# Substitutions in a minibinder against a Leptospira protein

The target is a putative cyclic-nucleotide binding protein from Leptospira, and the sequence shown may be one domain of it.

Target sequence: MGLKESLAKLSMINIKRGEVLFKEGVPSNGAMFFLFEGQLDIYKQIDGKHTKLRSILPGEFFGEMAIINNSPRAASIVVVSESAKLGIINRTTFVQMSQESPEFLFLLLKKVIERLYETDGKIRAIKRKQDEDSMISKSLPSLSNDGASASNEESLGQVPLNTFTDDAQSIGE

The binder is a helical miniprotein of 82 residues.

Starting sequence: QELLLLMQFLGLMMPKDAFRNLMRMVEEIVREVAERHGRELDPNDPVQRFFRFVENATDEQFREFQRRAEEMVRRLLERNQQ

The target's site is mostly helical. It includes Met65, Ile67 and Ile68, the adjoining loop from Asn69 to Ser71, residues around Phe94, and a helical face running from Leu105 to Arg124.

All structures and outcomes here are computed predictions, plausible but untested by experiment. Each variant is made from, and compared with, the best design so far, and its substitutions are carried forward only where stated.

## Leucine 6 to valine

Changing leucine 6 to valine in the binder's first helix is predicted to diminish binding greatly. Leu6 rests against target Ile68, Leu109 and Val112. The shorter valine may fail to span them, although the variant cannot be placed reliably.

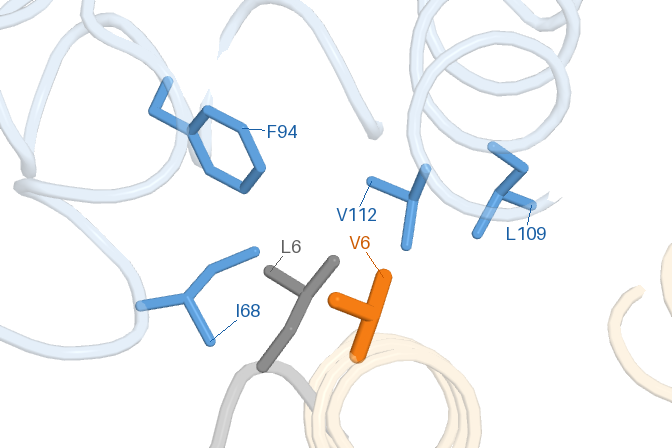
Leucine 6 to valine, with the old side chain gray, the new one orange, and target Ile68, Phe94, Leu109 and Val112 blue. These views use one predicted model apiece and draw its polar contacts as dashes; some don't hold up in repeat predictions, and the text doesn't count them.

## Leucine 3 to tyrosine and phenylalanine 50 to tyrosine

Replacing both leucine 3 and phenylalanine 50 with tyrosine is expected to reduce affinity sharply. Leu3, in helix 1, meets target Ile113, whereas Phe50, in helix 3, makes no stable target contact. The new complex is uncertain, and either substitution could be responsible.

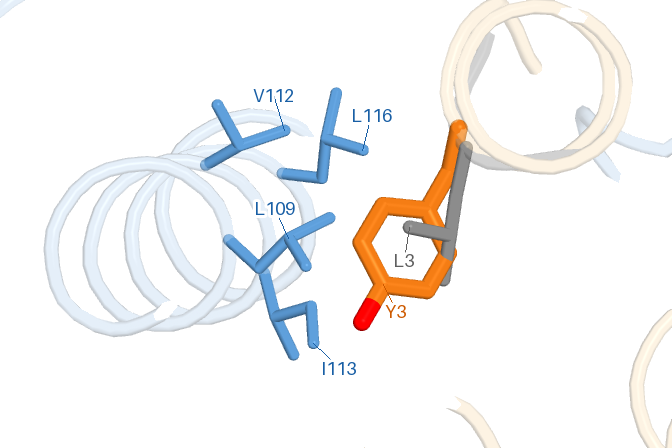
Leucine 3 to tyrosine, overlaid on the earlier pose beside target Val112, Ile113 and Leu116.

## Glutamine 1 to phenylalanine and asparagine 80 to serine

A variant combining glutamine 1 to phenylalanine with asparagine 80 to serine is predicted to bind more weakly. The terminal Gln1 has no lasting partner on the target, while Asn80, in helix 4, touches target Asn70. Serine may lose that contact, but the modelled arrangement is too doubtful to tell.

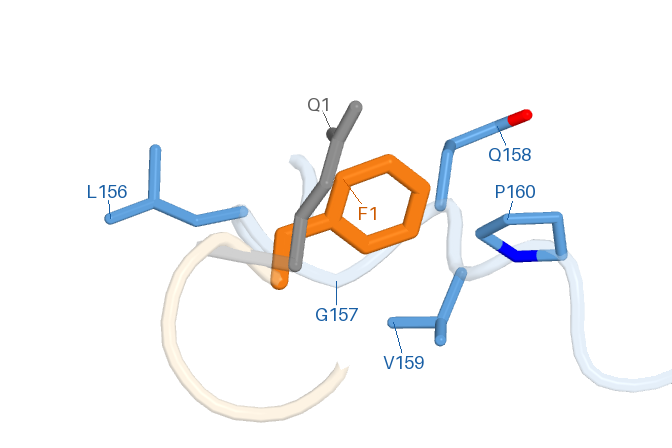
Glutamine 1 to phenylalanine, overlaid on the earlier pose near target Leu156 to Pro160.

## Alanine 34 to serine

Predicted binding is essentially unchanged by alanine 34 to serine, in helix 2. Both small side chains lie against target Tyr117, so the added hydroxyl appears to be tolerated as the binder shifts.

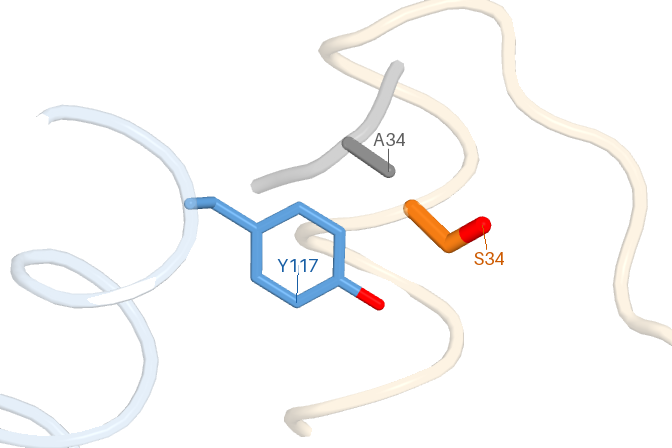
Alanine 34 to serine beside target Tyr117.

## Glutamine 8 to phenylalanine

Glutamine 8 to phenylalanine, in helix 1, is expected to leave affinity about the same. Gln8 has no consistent target contact, and the new ring only grazes target Leu161, probably burying too little surface to matter.

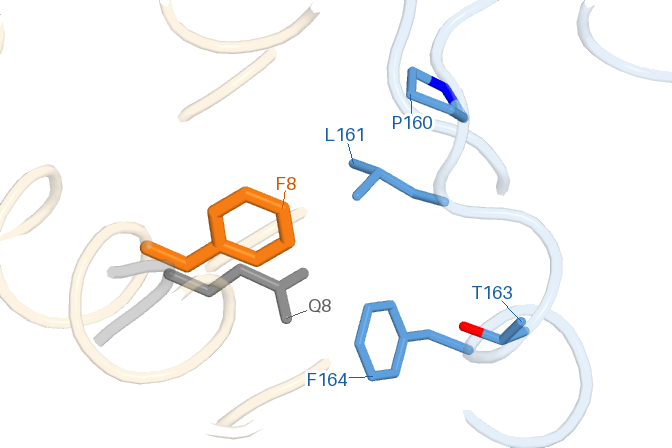
Glutamine 8 to phenylalanine near target Pro160, Leu161 and Phe164.

## Glutamate 64 to arginine and leucine 76 to phenylalanine

Together, glutamate 64 to arginine and leucine 76 to phenylalanine, both in helix 4, are predicted to diminish binding severely. Leu76 contacts target Asn69, while the binder's Glu64 does not steadily engage the target. A ring might crowd the target loop, but no dependable structure emerges and the two effects cannot be separated.

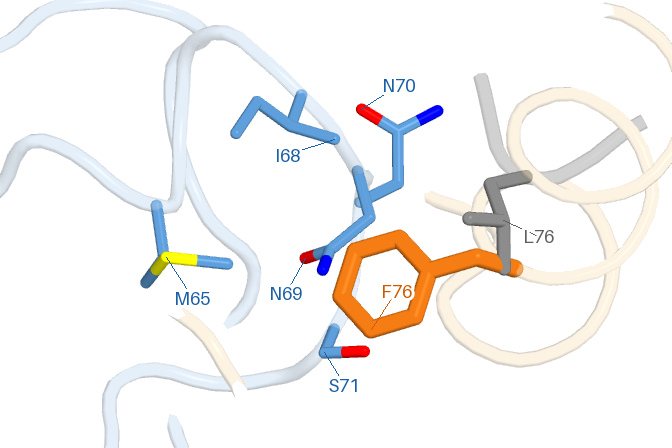
Leucine 76 to phenylalanine, overlaid on the earlier pose near target Ile68, Asn69 and Asn70.

## Arginine 39 to glutamate and leucine 76 to arginine

With arginine 39 to glutamate and leucine 76 to arginine, expected affinity hardly changes. Arg39, in a binder loop, leans on target Tyr117 near the like charge of target Arg124; glutamate only brushes both. Arg76 likewise skims target Ile68 and Asn69. Relief of repulsion may offset the lighter packing.

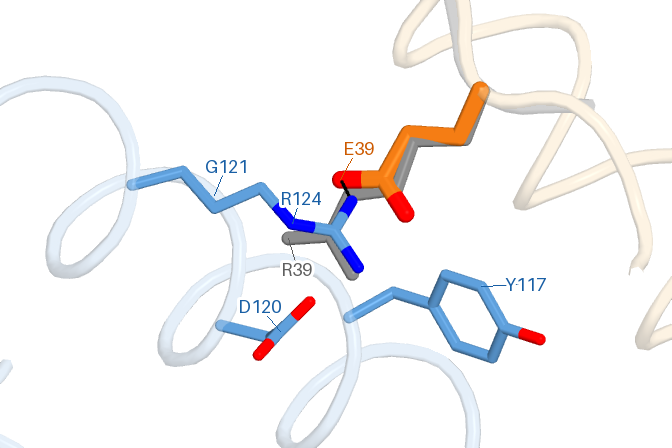
Arginine 39 to glutamate, shown in the new pose with target Tyr117, Asp120 and Arg124.

## Leucine 10 to isoleucine

Leucine 10 to isoleucine, in helix 1, is predicted to boost binding and is carried forward. The side chain keeps target Leu109 and exchanges Phe94 for Leu105. As the binder shifts, its Met13 reaches target Ser98 and its Leu22 reaches target Phe106. Since the two isomers are equal in size, the gain probably reflects shape.

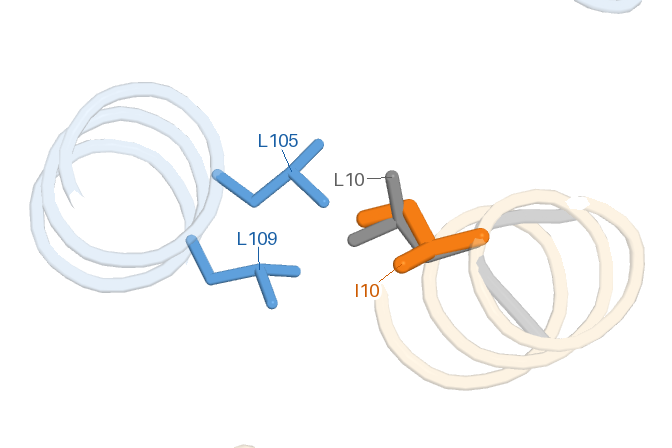
Leucine 10 to isoleucine, shown in the new pose with target Leu105 and Leu109.

## Phenylalanine 9 to tyrosine and methionine 13 to leucine

Pairing phenylalanine 9 to tyrosine with methionine 13 to leucine, in helix 1, is expected to enhance affinity, and both are retained. Tyr9 preserves the ring's contacts with target Ile67, Ile68 and Phe94. Leu13 meets only target Phe94, where methionine also reached Val95 and Ser98, and binder Leu77 loses target Arg91. These contacts do not explain the gain, and neither substitution can be credited alone.

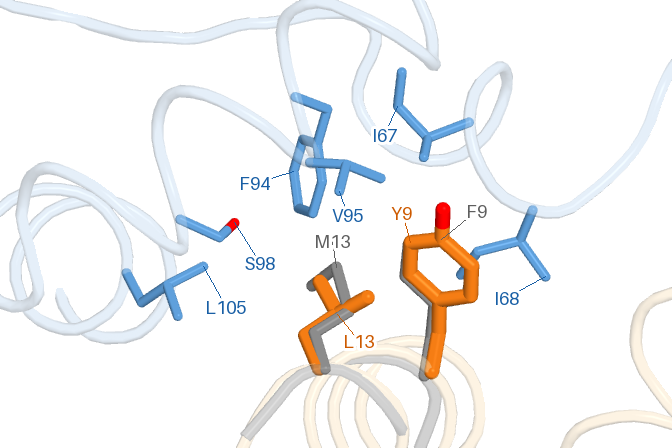
Phenylalanine 9 to tyrosine and methionine 13 to leucine, with target Ile67, Ile68, Phe94, Val95 and Ser98.

## Leucine 6 to phenylalanine and isoleucine 10 to valine

The variant with leucine 6 to phenylalanine and isoleucine 10 to valine is predicted to bind far more weakly. Phe6 keeps target Ile68, Leu108 and Leu109 and adds Glu64 and Phe94, while Val10 holds target Leu105 but loses Leu109. The bulky ring may displace helix 1, or the smaller valine may leave a gap.

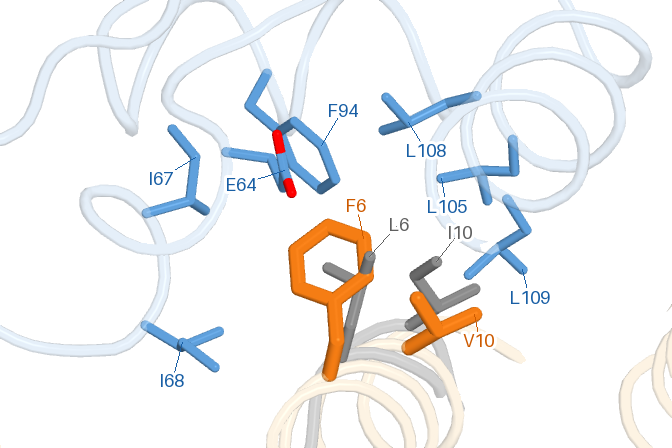
Leucine 6 to phenylalanine and isoleucine 10 to valine, with target Glu64, Ile68, Phe94, Leu105 and Leu109.

## Leucine 5 to alanine and leucine 13 to phenylalanine

Leucine 5 to alanine with leucine 13 to phenylalanine is expected to reduce affinity greatly. Leu5 covers target Met65 and Ile68, whereas alanine scarcely reaches Ile68, although binder Leu6 picks up Met65. Position 13 moves from target Phe94 to Val95. Either change could loosen the hydrophobic packing of helix 1.

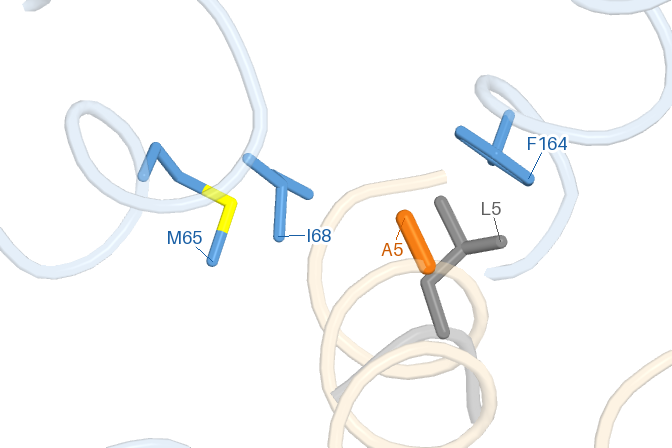
Leucine 5 to alanine near target Met65, Ile68 and Phe164.

## Leucine 6 to proline and valine 73 to arginine

Combining leucine 6 to proline and valine 73 to arginine is predicted to diminish binding steeply. Leu6 sits among target Ile68, Leu108 and Leu109, and Val73, in helix 4, lightly touches that same Ile68. Proline may distort helix 1 and arginine may bring charge to a nonpolar patch, but the variant's placement is unresolved.

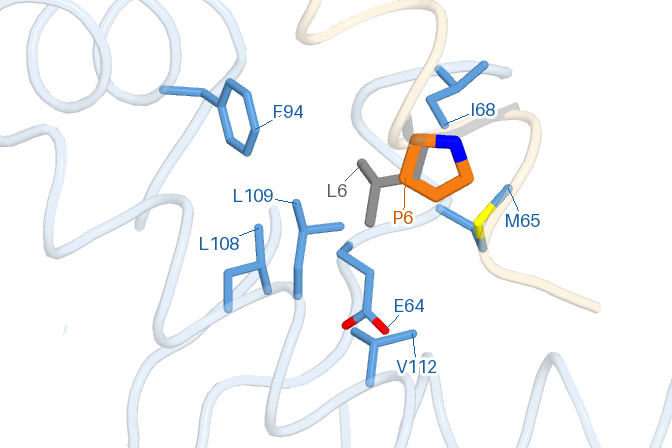
Leucine 6 to proline, overlaid on the earlier pose among target Ile68, Leu108 and Leu109.

## Isoleucine 29 to glutamate

With isoleucine 29 to glutamate, in helix 2, the binder is predicted to bind more tightly and becomes the best design so far. Both residues contact target Phe106, Lys110 and Ile113. The carboxylate might benefit from the positive lysine, but it also approaches the negative target Glu114, so the contacts give no clear explanation.

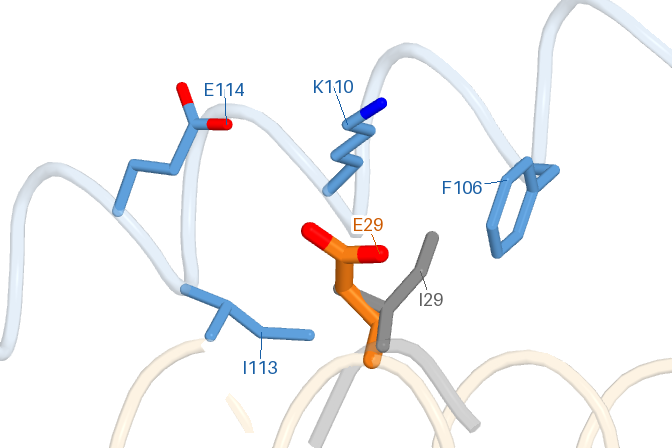
Isoleucine 29 to glutamate among target Phe106, Lys110, Ile113 and Glu114.

## Valine 26 to glutamate

Valine 26 to glutamate, one turn earlier in helix 2, is expected to reduce affinity sharply. Val26 lies against target Leu109, in the hydrophobic middle of the site. No trustworthy arrangement is obtained for the variant, but burying a charge there is probably costly.

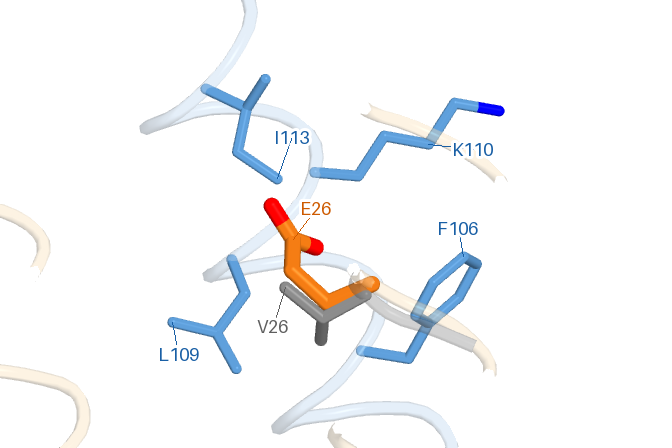
Valine 26 to glutamate, overlaid on the earlier pose near target Phe106, Leu109 and Ile113.

## Glutamate 29 to tyrosine and leucine 77 to arginine

Glutamate 29 to tyrosine and leucine 77 to arginine are jointly predicted to boost binding, and both are carried forward. Tyr29 keeps target Phe106, Lys110 and Ile113 and replaces the like-charge approach to Glu114 with packing and a hydrogen bond.

In helix 4, Leu77 touches target Ile68 and Asn69 and makes a backbone hydrogen bond to Asn70. Arg77 keeps that bond and adds others to the backbone of target Ile67 and Ile68, despite lying against the positive Arg91. Binder Leu3 and Val26 gain target Leu116 and Phe106, respectively, while binder Val33 loses Glu114. The new hydrogen bonds plausibly help, though neither substitution is isolated.

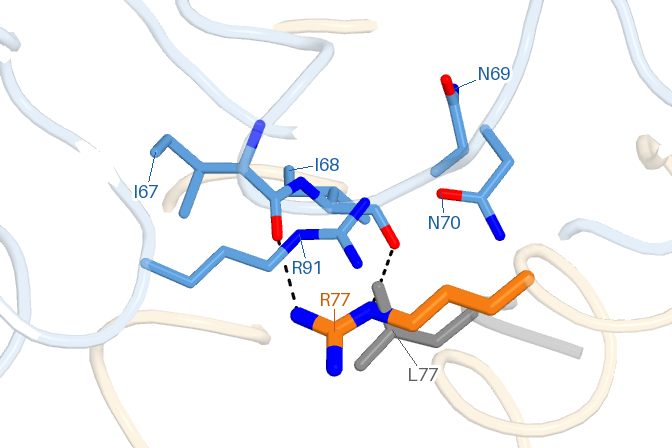
Leucine 77 to arginine with target Ile67, Ile68, Asn69, Asn70 and Arg91.

## Leucine 22 to asparagine and tyrosine 29 to arginine

A variant carrying leucine 22 to asparagine and tyrosine 29 to arginine, both in helix 2, is predicted to bind much more weakly. Asn22 gives up leucine's contacts with target Leu105, Phe106 and Leu109, and binder positions 26 and 29 also lose Phe106. Arg29 forms a salt bridge with target Glu114 but nears the positive Lys110. The lost hydrophobic packing probably outweighs that bridge.

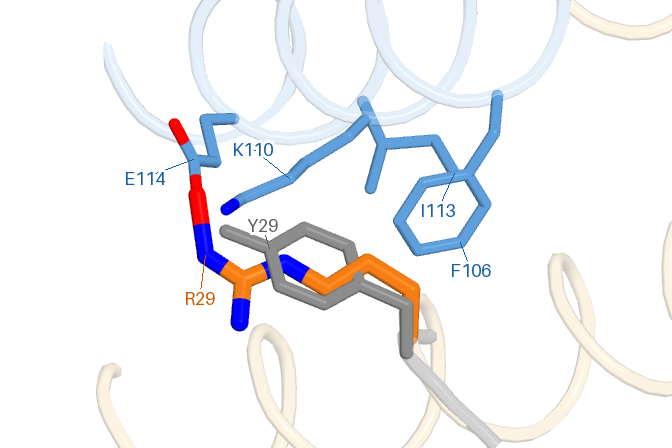
Tyrosine 29 to arginine among target Phe106, Lys110, Ile113 and Glu114.

## Leucine 13 to glutamate

Changing leucine 13 to glutamate is expected to reduce affinity. Leucine rests on target Phe94, whereas glutamate finds no steady partner, presumably because its charge suits that surface poorly. The shifted binder gains packing on target Ile68, but its Arg77 and Asn80 lose hydrogen bonds to target Asn70 and Ser71, respectively.

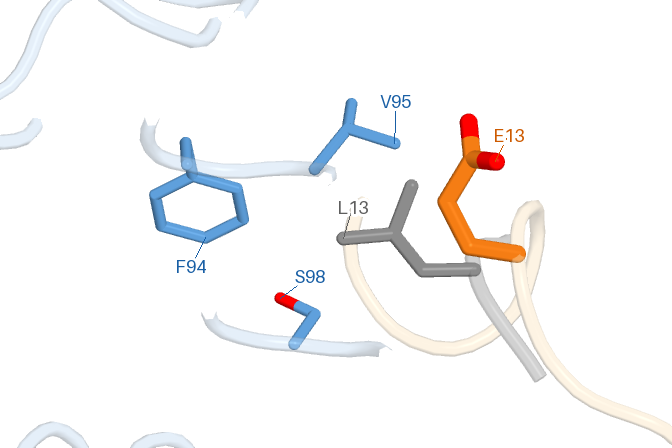
Leucine 13 to glutamate near target Phe94, Val95 and Ser98.

## Isoleucine 10 to tryptophan and arginine 77 to glutamine

Isoleucine 10 to tryptophan with arginine 77 to glutamine is predicted to diminish binding greatly. Trp10 adds target Phe94 and Leu108 to isoleucine's contacts, but binder Leu6 loses Leu108 and binder Leu22 loses target Leu109, suggesting that the large ring displaces its neighbours. Gln77 keeps arginine's hydrogen bonds but no longer packs against target Asn69 and Asn70, and binder Asn80 loses its bond to target Ser71. Either substitution may contribute.

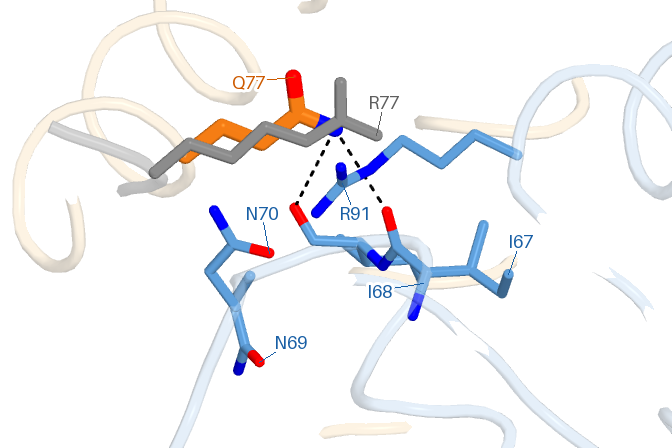
Arginine 77 to glutamine with target Ile67, Ile68, Asn69, Asn70 and Arg91.

## The retained substitutions and what the target favors

The best design overall carries phenylalanine 9 to tyrosine, leucine 10 to isoleucine, methionine 13 to leucine, isoleucine 29 to tyrosine and leucine 77 to arginine. It is predicted to bind far more tightly than the starting design, and its interface is modelled with confidence.

Final sequence: QELLLLMQYIGLLMPKDAFRNLMRMVEEYVREVAERHGRELDPNDPVQRFFRFVENATDEQFREFQRRAEEMVRRLRERNQQ

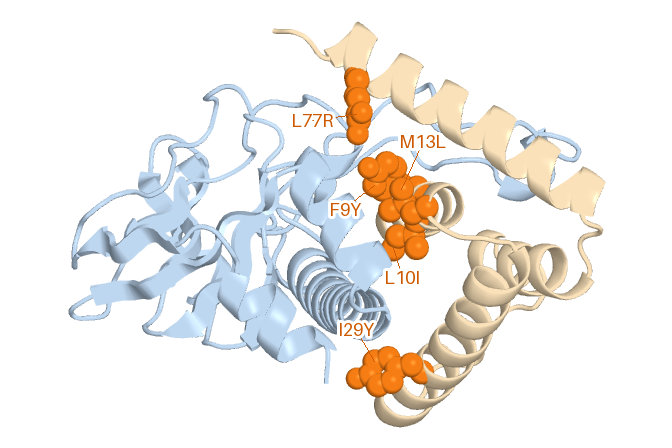
The final complex, with the target pale blue, the binder pale orange, and side chains that differ from the start as orange spheres.

The predictions favor a hydrophobic core of medium-sized side chains on the binder's first two helices. Leu6, Ile10, Leu22 and Val26 surround target Leu109, with Leu3 and Leu5 extending the packing to target Ile113 and Met65. An aromatic ring at position 9 and leucine at 13 cover target Phe94. At the margins, the favored combination is Tyr29, which both packs and hydrogen-bonds to target Glu114, and Arg77, which reaches the target backbone at Ile67 and Ile68.

The predictions disfavor shortening position 6 to valine and placing negative charge at 13 or 26. Less certainly, because the evidence comes from paired substitutions, they also disfavor large rings at 3, 6, 10, 13 or 76, proline at 6, and small or polar residues at 5 or 22. In the core, a close fit appears to count for more than added bulk.